Tuning an antibody Fv against an acyl carrier protein

The chemical problem at this site is that exposed hydrophobic side chains lie right beside charged ones, most of them acidic. A binder has to cover the greasy parts without burying a carboxylate that has no partner. The target was an acyl carrier protein from Actinomycetes, and the binder was an antibody Fv, numbered here sequentially along each chain. All structures and binding changes were computed, and none was checked by experiment.

Target sequence: MTDVYQQLVEILTTRFETEPDEIGPDVTFEELDLDSLFMVELALVLQKEFNVKIADEDATPRTTIGALAGVIEASLSRAA

Starting Fv: VH: EVKLQQSGAELARPGTSVKLSCKASGYTFTDHLTQWIKQRPGQGLEWIGAVFPAYNALRFSQKFKGKATLTADKSSSTAYMQLSSLSSEDSAVYFCARGMTTDGGIIPRAMDYWGQGTSVTVSA VL: DIVMTQSQKFMSTSIGDRVSITCKASQNIDNDVAWYQQKPGQSPKLLIYSATNRYTGVPDRFIGSESGTDFTLTISNMQSEDLADYFCQQTFSRSEAFGAGTKLELK

Predicted structure:
Amino acid sequence: MTDVYQQLVEILTTRFETEPDEIGPDVTFEELDLDSLFMVELALVLQKEFNVKIADEDATPRTTIGALAGVIEASLSRAA
Amino acid sequence: EVKLQQSGAELARPGTSVKLSCKASGYTFTDHLTQWIKQRPGQGLEWIGAVFPAYNALRFSQKFKGKATLTADKSSSTAYMQLSSLSSEDSAVYFCARGMTTDGGIIPRAMDYWGQGTSVTVSA
Amino acid sequence: DIVMTQSQKFMSTSIGDRVSITCKASQNIDNDVAWYQQKPGQSPKLLIYSATNRYTGVPDRFIGSESGTDFTLTISNMQSEDLADYFCQQTFSRSEAFGAGTKLELK
Repeated sequence: MTDVYQQLVEILTTRFETEPDEIGPDVTFEELDLDSLFMVELALVLQKEFNVKIADEDATPRTTIGALAGVIEASLSRAA
Repeated sequence: EVKLQQSGAELARPGTSVKLSCKASGYTFTDHLTQWIKQRPGQGLEWIGAVFPAYNALRFSQKFKGKATLTADKSSSTAYMQLSSLSSEDSAVYFCARGMTTDGGIIPRAMDYWGQGTSVTVSA
Repeated sequence: DIVMTQSQKFMSTSIGDRVSITCKASQNIDNDVAWYQQKPGQSPKLLIYSATNRYTGVPDRFIGSESGTDFTLTISNMQSEDLADYFCQQTFSRSEAFGAGTKLELK
């Protein structure tokens, strides 16, 4: 099983140009100082890349990067 | 047929505000960014910002934060830009444009359809 | 912010010539470049997206290419209707900056 957290970090650093030293499991998305369009773009990218649905309340600026990875892991476990 | 129809020319005095409209037709308005671009006479293009109407999500150029306010009305498929505290530097043609859709429709790649432009003139 | 530099403000050309308009990005922006044509009194029209992809309905004589941070719009067999201003745009970062433009002129 591929580490979802590591894949999320890769998406953030490549597609969204987030600095690697700003990323951690306890970091919230609002701490990345990004606009309101960022969360919309990220949620859509993640749903497509992982083929999962992400509820709006699970992907907010106050969500930590680690928590979002956990939501995706849970969704992948149910699909498997 | 994809079309972006912009509101008519504006004459304004310094310190006032104007609100420009951009009515979309021929496509699903909520599937695309609507972007705003400034062009002063004889000069190049400046990107102002964008709205994604489905979520009313916004992105602004740093230069235009506080100058421009972007909104969208999904029921009328119309985007709006309000320019505040007008000065002579705001005299320009303002375009709205549709962002191309790829993989979810909100990552701007290019602007494939443009409105005809709205001229704003602010008296010195 | 990413700066897109079009070093030639004006370029003189003749009908039938091959002309190349250049645009340099201040950093790596992948292939996230678009090219637009604008004629006086008109809105811009999309020619090229993703550096090399011709938009629907754009004549085959318009060719986009890239090398590192250097991007080129080439017009093979220049036509009179191709006399216009040409702008590059980066679509990589939040600013989505445009180049200053290059005006094609006869002669």

Each trial was compared with the template, meaning the best design up to that point. Residues labelled heavy or light belong to the antibody, and unlabelled contact partners belong to the target.

Trial 1 combined heavy Phe52→Tyr, heavy Leu58→Phe and light Ser93→Asn. Phe52 had rested on Val40, the Leu58 backbone had hydrogen-bonded to Ser36, and Ser93 had grazed Glu17. The mutations left the predicted interaction essentially undisturbed, and the template stayed. Tyr52 also reached Leu37, Phe58 added a backbone bond to Leu37, and Asn93 touched Arg15 and hydrogen-bonded to Glu17. Extra contacts evidently did not guarantee a gain.

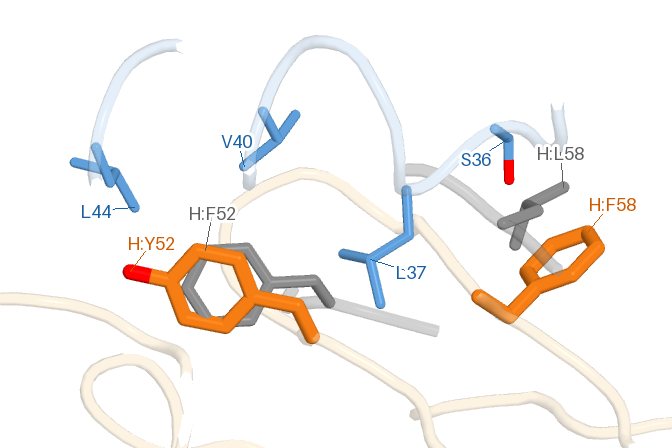
Heavy Leu58→Phe and Phe52→Tyr near Ser36, Leu37, Val40 and Leu44, with old side chains gray, new ones orange and target residues blue. Here and below, any dashes link polar atoms that lie close in one sampled model; some don't hold up in repeat predictions, and the text doesn't count them.

Trial 2 made heavy Leu58→Glu, at that same backbone contact, heavy Gly104→Gln, where glycine had skimmed Leu44, and light Phe92→Val, which had lacked a steady partner. This variant was predicted to engage the target about as strongly as the template did, and was set aside. Glu58 made the same backbone bonds as Phe58, suggesting that the side chain there mattered little. Gln104 brushed Lys48, and Val92 and light Ile2 met Glu17, while heavy Ile107 left Glu41.

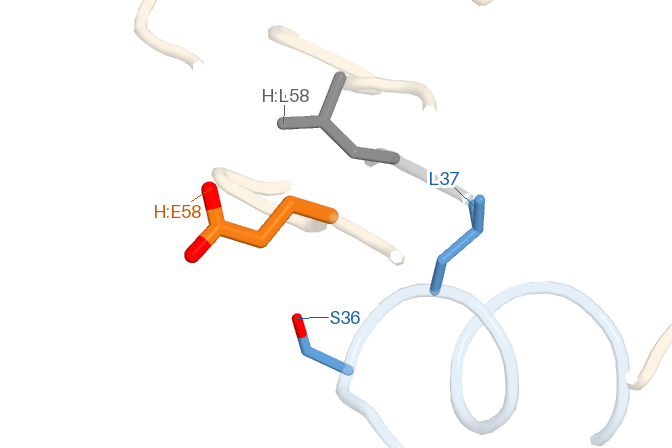
Heavy Leu58→Glu beside Ser36 and Leu37.

Trial 3 paired heavy Arg59→Phe with light Ser93→Gly, next to Glu17. Arg59 had lain against Asp35 and Leu37 and formed salt bridges with Asp35 and Glu41. What the pair produced was weaker predicted binding, so the template stood. No reliable complex emerged. Removing a cation from between two carboxylates was a plausible cause, though the glycine may have contributed.

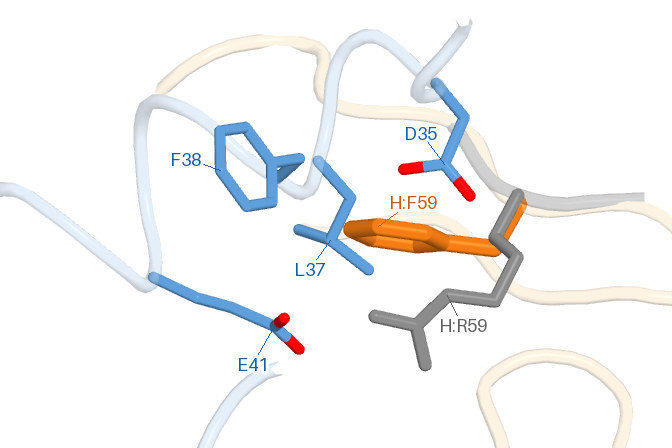
Heavy Arg59→Phe laid onto the template's pose, with Asp35, Leu37, Phe38 and Glu41.

Trial 4 tried heavy Tyr55→Arg and Asp103→Leu. The tyrosine had packed against Val40, and the aspartate had barely reached Lys48. Predicted recognition was roughly equal to that of the template, which was retained. Arg55 traded Val40 for a salt bridge with Asp56, Leu103 found Leu44, and heavy Ile107 lost Glu41. The gains and losses may have cancelled.

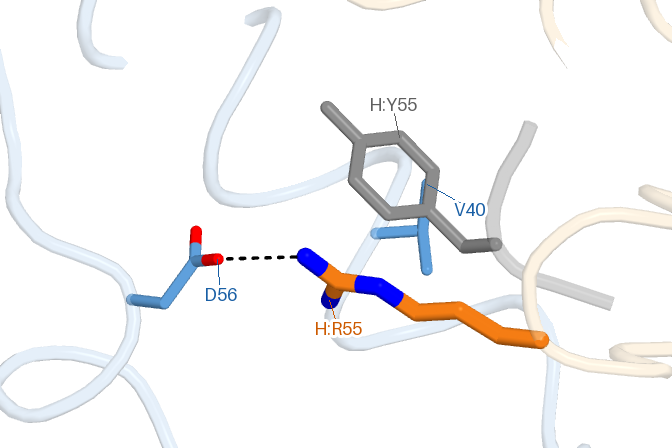
Heavy Tyr55→Arg with Val40 and Asp56.

Trial 5 introduced heavy Leu58→Ile and Arg59→Leu, at the backbone bond to Ser36 and the bridges to Asp35 and Glu41. Once they were in, the modelled interaction weakened, and both were dropped. The pose was too uncertain to read. Since position 58 had tolerated very different residues, the lost charge at 59 was the likelier cause.

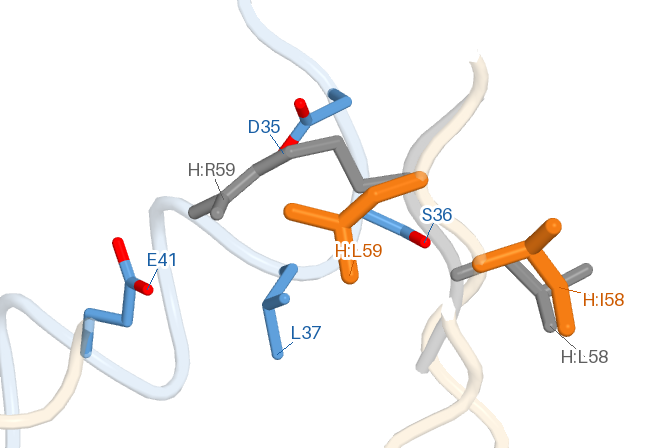
Heavy Arg59→Leu and Leu58→Ile laid onto the template's pose, with Asp35, Ser36, Leu37 and Glu41.

Trial 6 made heavy Gly104→Met and Ile106→Phe, where the glycine had grazed Leu44 and the isoleucine had packed on it. Predicted binding afterwards was about the same, and the template was unchanged. Met104 found no stable partner, while Phe106 covered Leu44 and reached Lys48. Either hydrophobic residue at 106 seemed adequate for this patch.

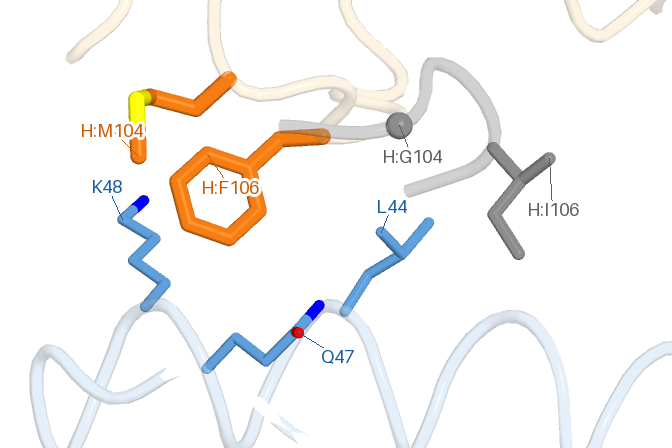
Heavy Ile106→Phe and Gly104→Met near Leu44, Gln47 and Lys48, with the old binder laid onto the new pose.

Trial 7 combined heavy Tyr55→Lys, Ala57→Glu and Asp103→Tyr. The old residues had touched Val40, Leu37 and, faintly, Lys48. Due to these mutations, the predicted interaction was undermined, and none was kept. There was no trustworthy pose. Positions 55 and 103 had accepted changes before, so I would suspect Glu57, which put a charge against Leu37 and near an acidic loop.

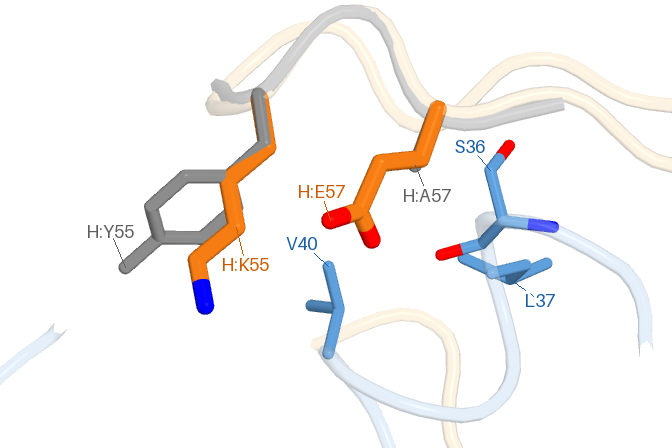
Heavy Ala57→Glu and Tyr55→Lys laid onto the template's pose, with Ser36, Leu37 and Val40.

Trial 8 made heavy Tyr55→Leu, Leu58→Glu and Ile107→Leu, whose predecessors had contacted Val40, Ser36 and Glu41 respectively. The variant was predicted to engage the target more strongly than the template did, and it became the new template. Leu55 only brushed Val40, Glu58 kept the backbone bond, and Leu107 packed on Val45. Asp35 switched its salt bridge from heavy Arg59 to light Arg94. A nonpolar partner may have suited position 107 better, but no mutation could be credited alone.

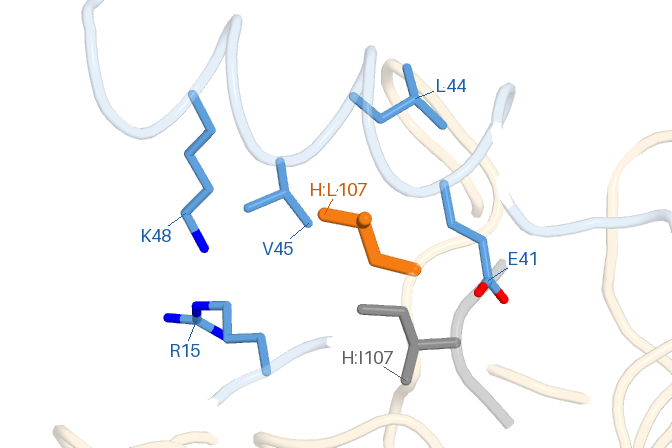
Heavy Ile107→Leu with Arg15, Glu41, Leu44, Val45 and Lys48.

Trial 9 paired heavy Arg59→Lys with light Arg94→Tyr. Arg59 still lay on Asp35 and Leu37 and bridged to Glu41. Arg94 had bridged to Asp35 and Glu41, touched Phe16 and shared a backbone bond with Arg15. The pair produced tighter predicted binding, and both were carried forward. Lys59 kept the Glu41 bridge. Tyr94 held the Arg15 bond, packed among Phe16, Leu37, Phe38 and Glu41, and hydrogen-bonded to the Phe38 backbone. Heavy Phe60 and Lys65 picked up Asp35, and heavy Glu58 gained a backbone bond with Ser36. The ring probably filled the hydrophobic cluster while the lysines satisfied the acids.

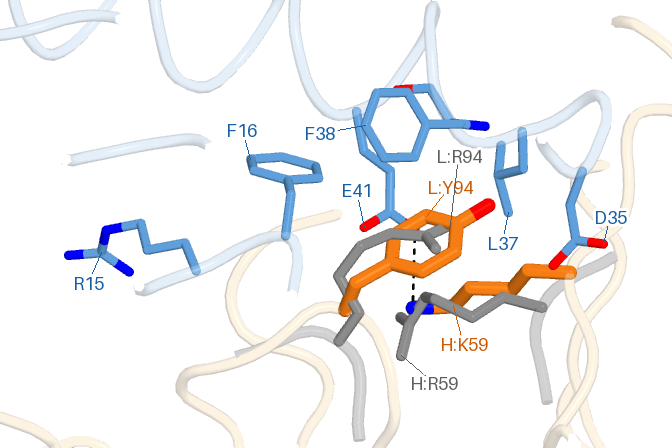
Light Arg94→Tyr and heavy Arg59→Lys with Arg15, Phe16, Asp35, Leu37, Phe38 and Glu41.

Trial 10 tried heavy Lys59→Tyr, at the Glu41 bridge, and light Ser95→Asn, where serine had hydrogen-bonded to Glu17 through both backbone and side chain. Predicted recognition was far poorer than in the template, which stayed. No convincing pose was found. Again a neutral residue at 59 accompanied a loss, although disturbing the Glu17 bonds could also have hurt.

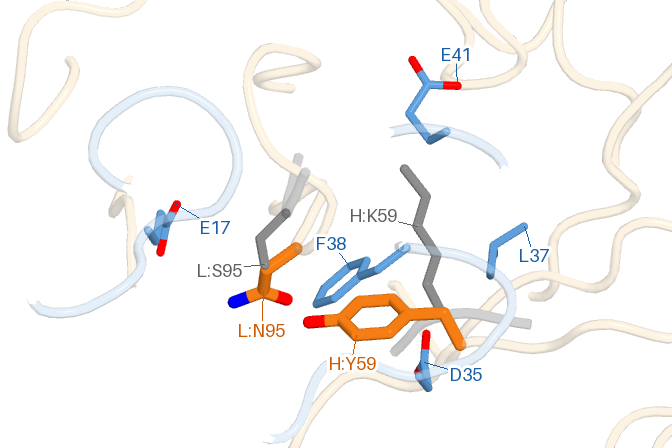
Heavy Lys59→Tyr and light Ser95→Asn with Glu17, Asp35, Leu37, Phe38 and Glu41.

Trial 11 combined heavy Ala50→Pro, at the edge of Leu37, with light Tyr94→Arg, in the cluster around Phe38. Once these were introduced, the modelled interaction weakened sharply, and they were discarded. Pro50 still only grazed Leu37. Arg94 regained both salt bridges but lacked the Leu37 packing and the Phe38 backbone bond, and the contacts that heavy Glu58, Phe60 and Lys65 had gained disappeared. This suggested that tyrosine was worth more than the bridges, though proline might have distorted its own strand.

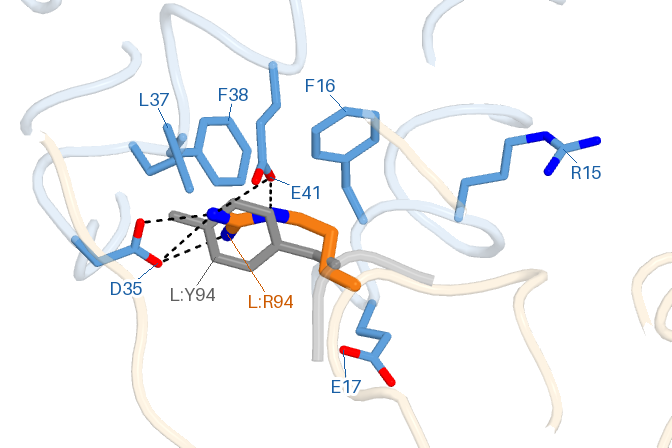
Light Tyr94→Arg with Arg15, Phe16, Glu17, Asp35, Leu37, Phe38 and Glu41.

Trial 12 made heavy Ile106→His, where isoleucine had covered Glu41 and Leu44, and light Tyr94→Leu, in that same cluster. Predicted binding afterwards was much weaker, so the template held. His106 kept only Leu44, and Leu94 reached neither Leu37 nor Phe38. Heavy Leu33 gained Leu37, while heavy Leu55 lost Val40. Hydrophobicity alone seemed insufficient at 94 without tyrosine's reach and hydroxyl, but the histidine may have shared the blame.

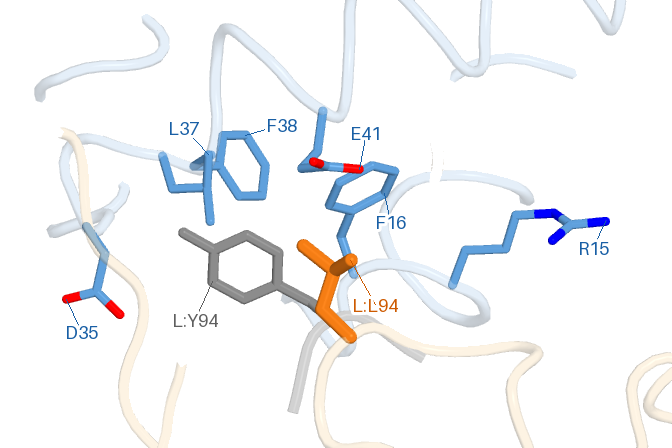
Light Tyr94→Leu with Arg15, Phe16, Asp35, Leu37, Phe38 and Glu41.

Trial 13 paired heavy Ile106→Phe, over Glu41 and Leu44, with light Ser93→Arg. In this template the serine packed against Arg15 and Glu17 and hydrogen-bonded to the latter. Due to the pair, the predicted interaction was severely undermined, and neither was adopted. The complex could not be placed reliably. Phe106 had been tolerated in an earlier template, which pointed toward a long cation crowding Arg15.

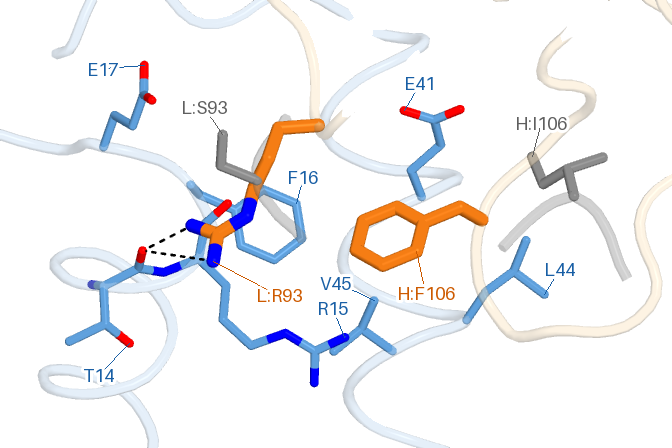
Light Ser93→Arg and heavy Ile106→Phe with Thr14, Arg15, Phe16, Glu17, Glu41, Leu44 and Val45.

Trial 14 made heavy Phe52→Val, where the ring had lain on Leu37, and light Ser93→Tyr, beside Arg15 and Glu17. The variant was predicted to engage the target far less strongly than the template did, and was dropped. With no dependable pose, I could only infer that valine was too short, tyrosine too bulky, or both.

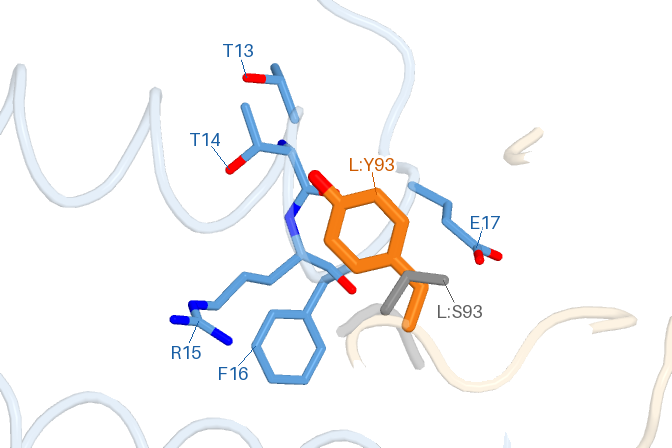
Light Ser93→Tyr laid onto the template's pose, with Thr13, Thr14, Arg15, Phe16 and Glu17.

Trial 15 combined heavy Arg109→Lys and light Asp30→Gln. The old residues had formed salt bridges with Glu41 and Arg15 respectively. What they produced was tighter predicted binding, and both were kept. Lys109 had no steady contact, and Gln30 only brushed Arg15 and Glu49. Two bridges had gone, so the contacts did not explain the gain.

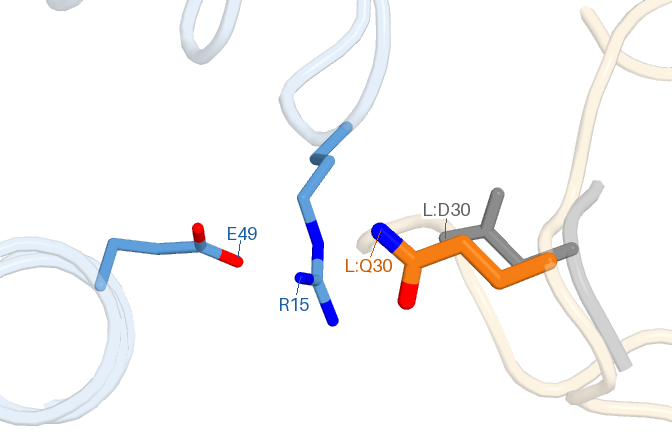
Light Asp30→Gln with Arg15 and Glu49.

That variant was the best overall, carrying heavy Leu55, Glu58, Lys59, Leu107 and Lys109 with light Gln30 and Tyr94. It was predicted to bind far better than the starting Fv, with moderate confidence in the modelled interface.

Final Fv: VH: EVKLQQSGAELARPGTSVKLSCKASGYTFTDHLTQWIKQRPGQGLEWIGAVFPALNAEKFSQKFKGKATLTADKSSSTAYMQLSSLSSEDSAVYFCARGMTTDGGILPKAMDYWGQGTSVTVSA VL: DIVMTQSQKFMSTSIGDRVSITCKASQNIQNDVAWYQQKPGQSPKLLIYSATNRYTGVPDRFIGSESGTDFTLTISNMQSEDLADYFCQQTFSYSEAFGAGTKLELK

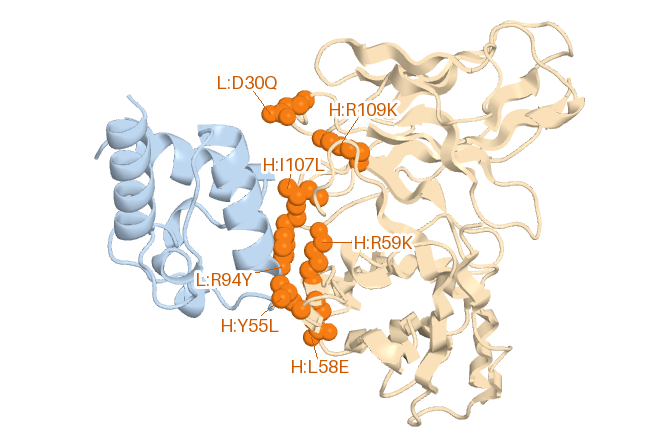
The whole final complex, with the target pale blue, the binder pale orange and side chains that differ from the start as orange spheres.

For this target, the predictions favored tyrosine at light 94, packed among Phe16, Leu37 and Phe38, and a cation at heavy 59 facing Glu41, with heavy Lys65 serving Asp35. They favored small polar residues at light 93 and 95 for Glu17, and nonpolar cover from heavy 33, 52 and 57 on Leu37, 55 on Val40, and 106 and 107 on Leu44. Heavy 58 worked through its backbone and accepted varied side chains. Although no mutation was tested alone, the results argued against a neutral heavy 59, an acidic heavy 57, a bulky light 93, replacing light Tyr94, and assuming that more salt bridges mean tighter predicted binding.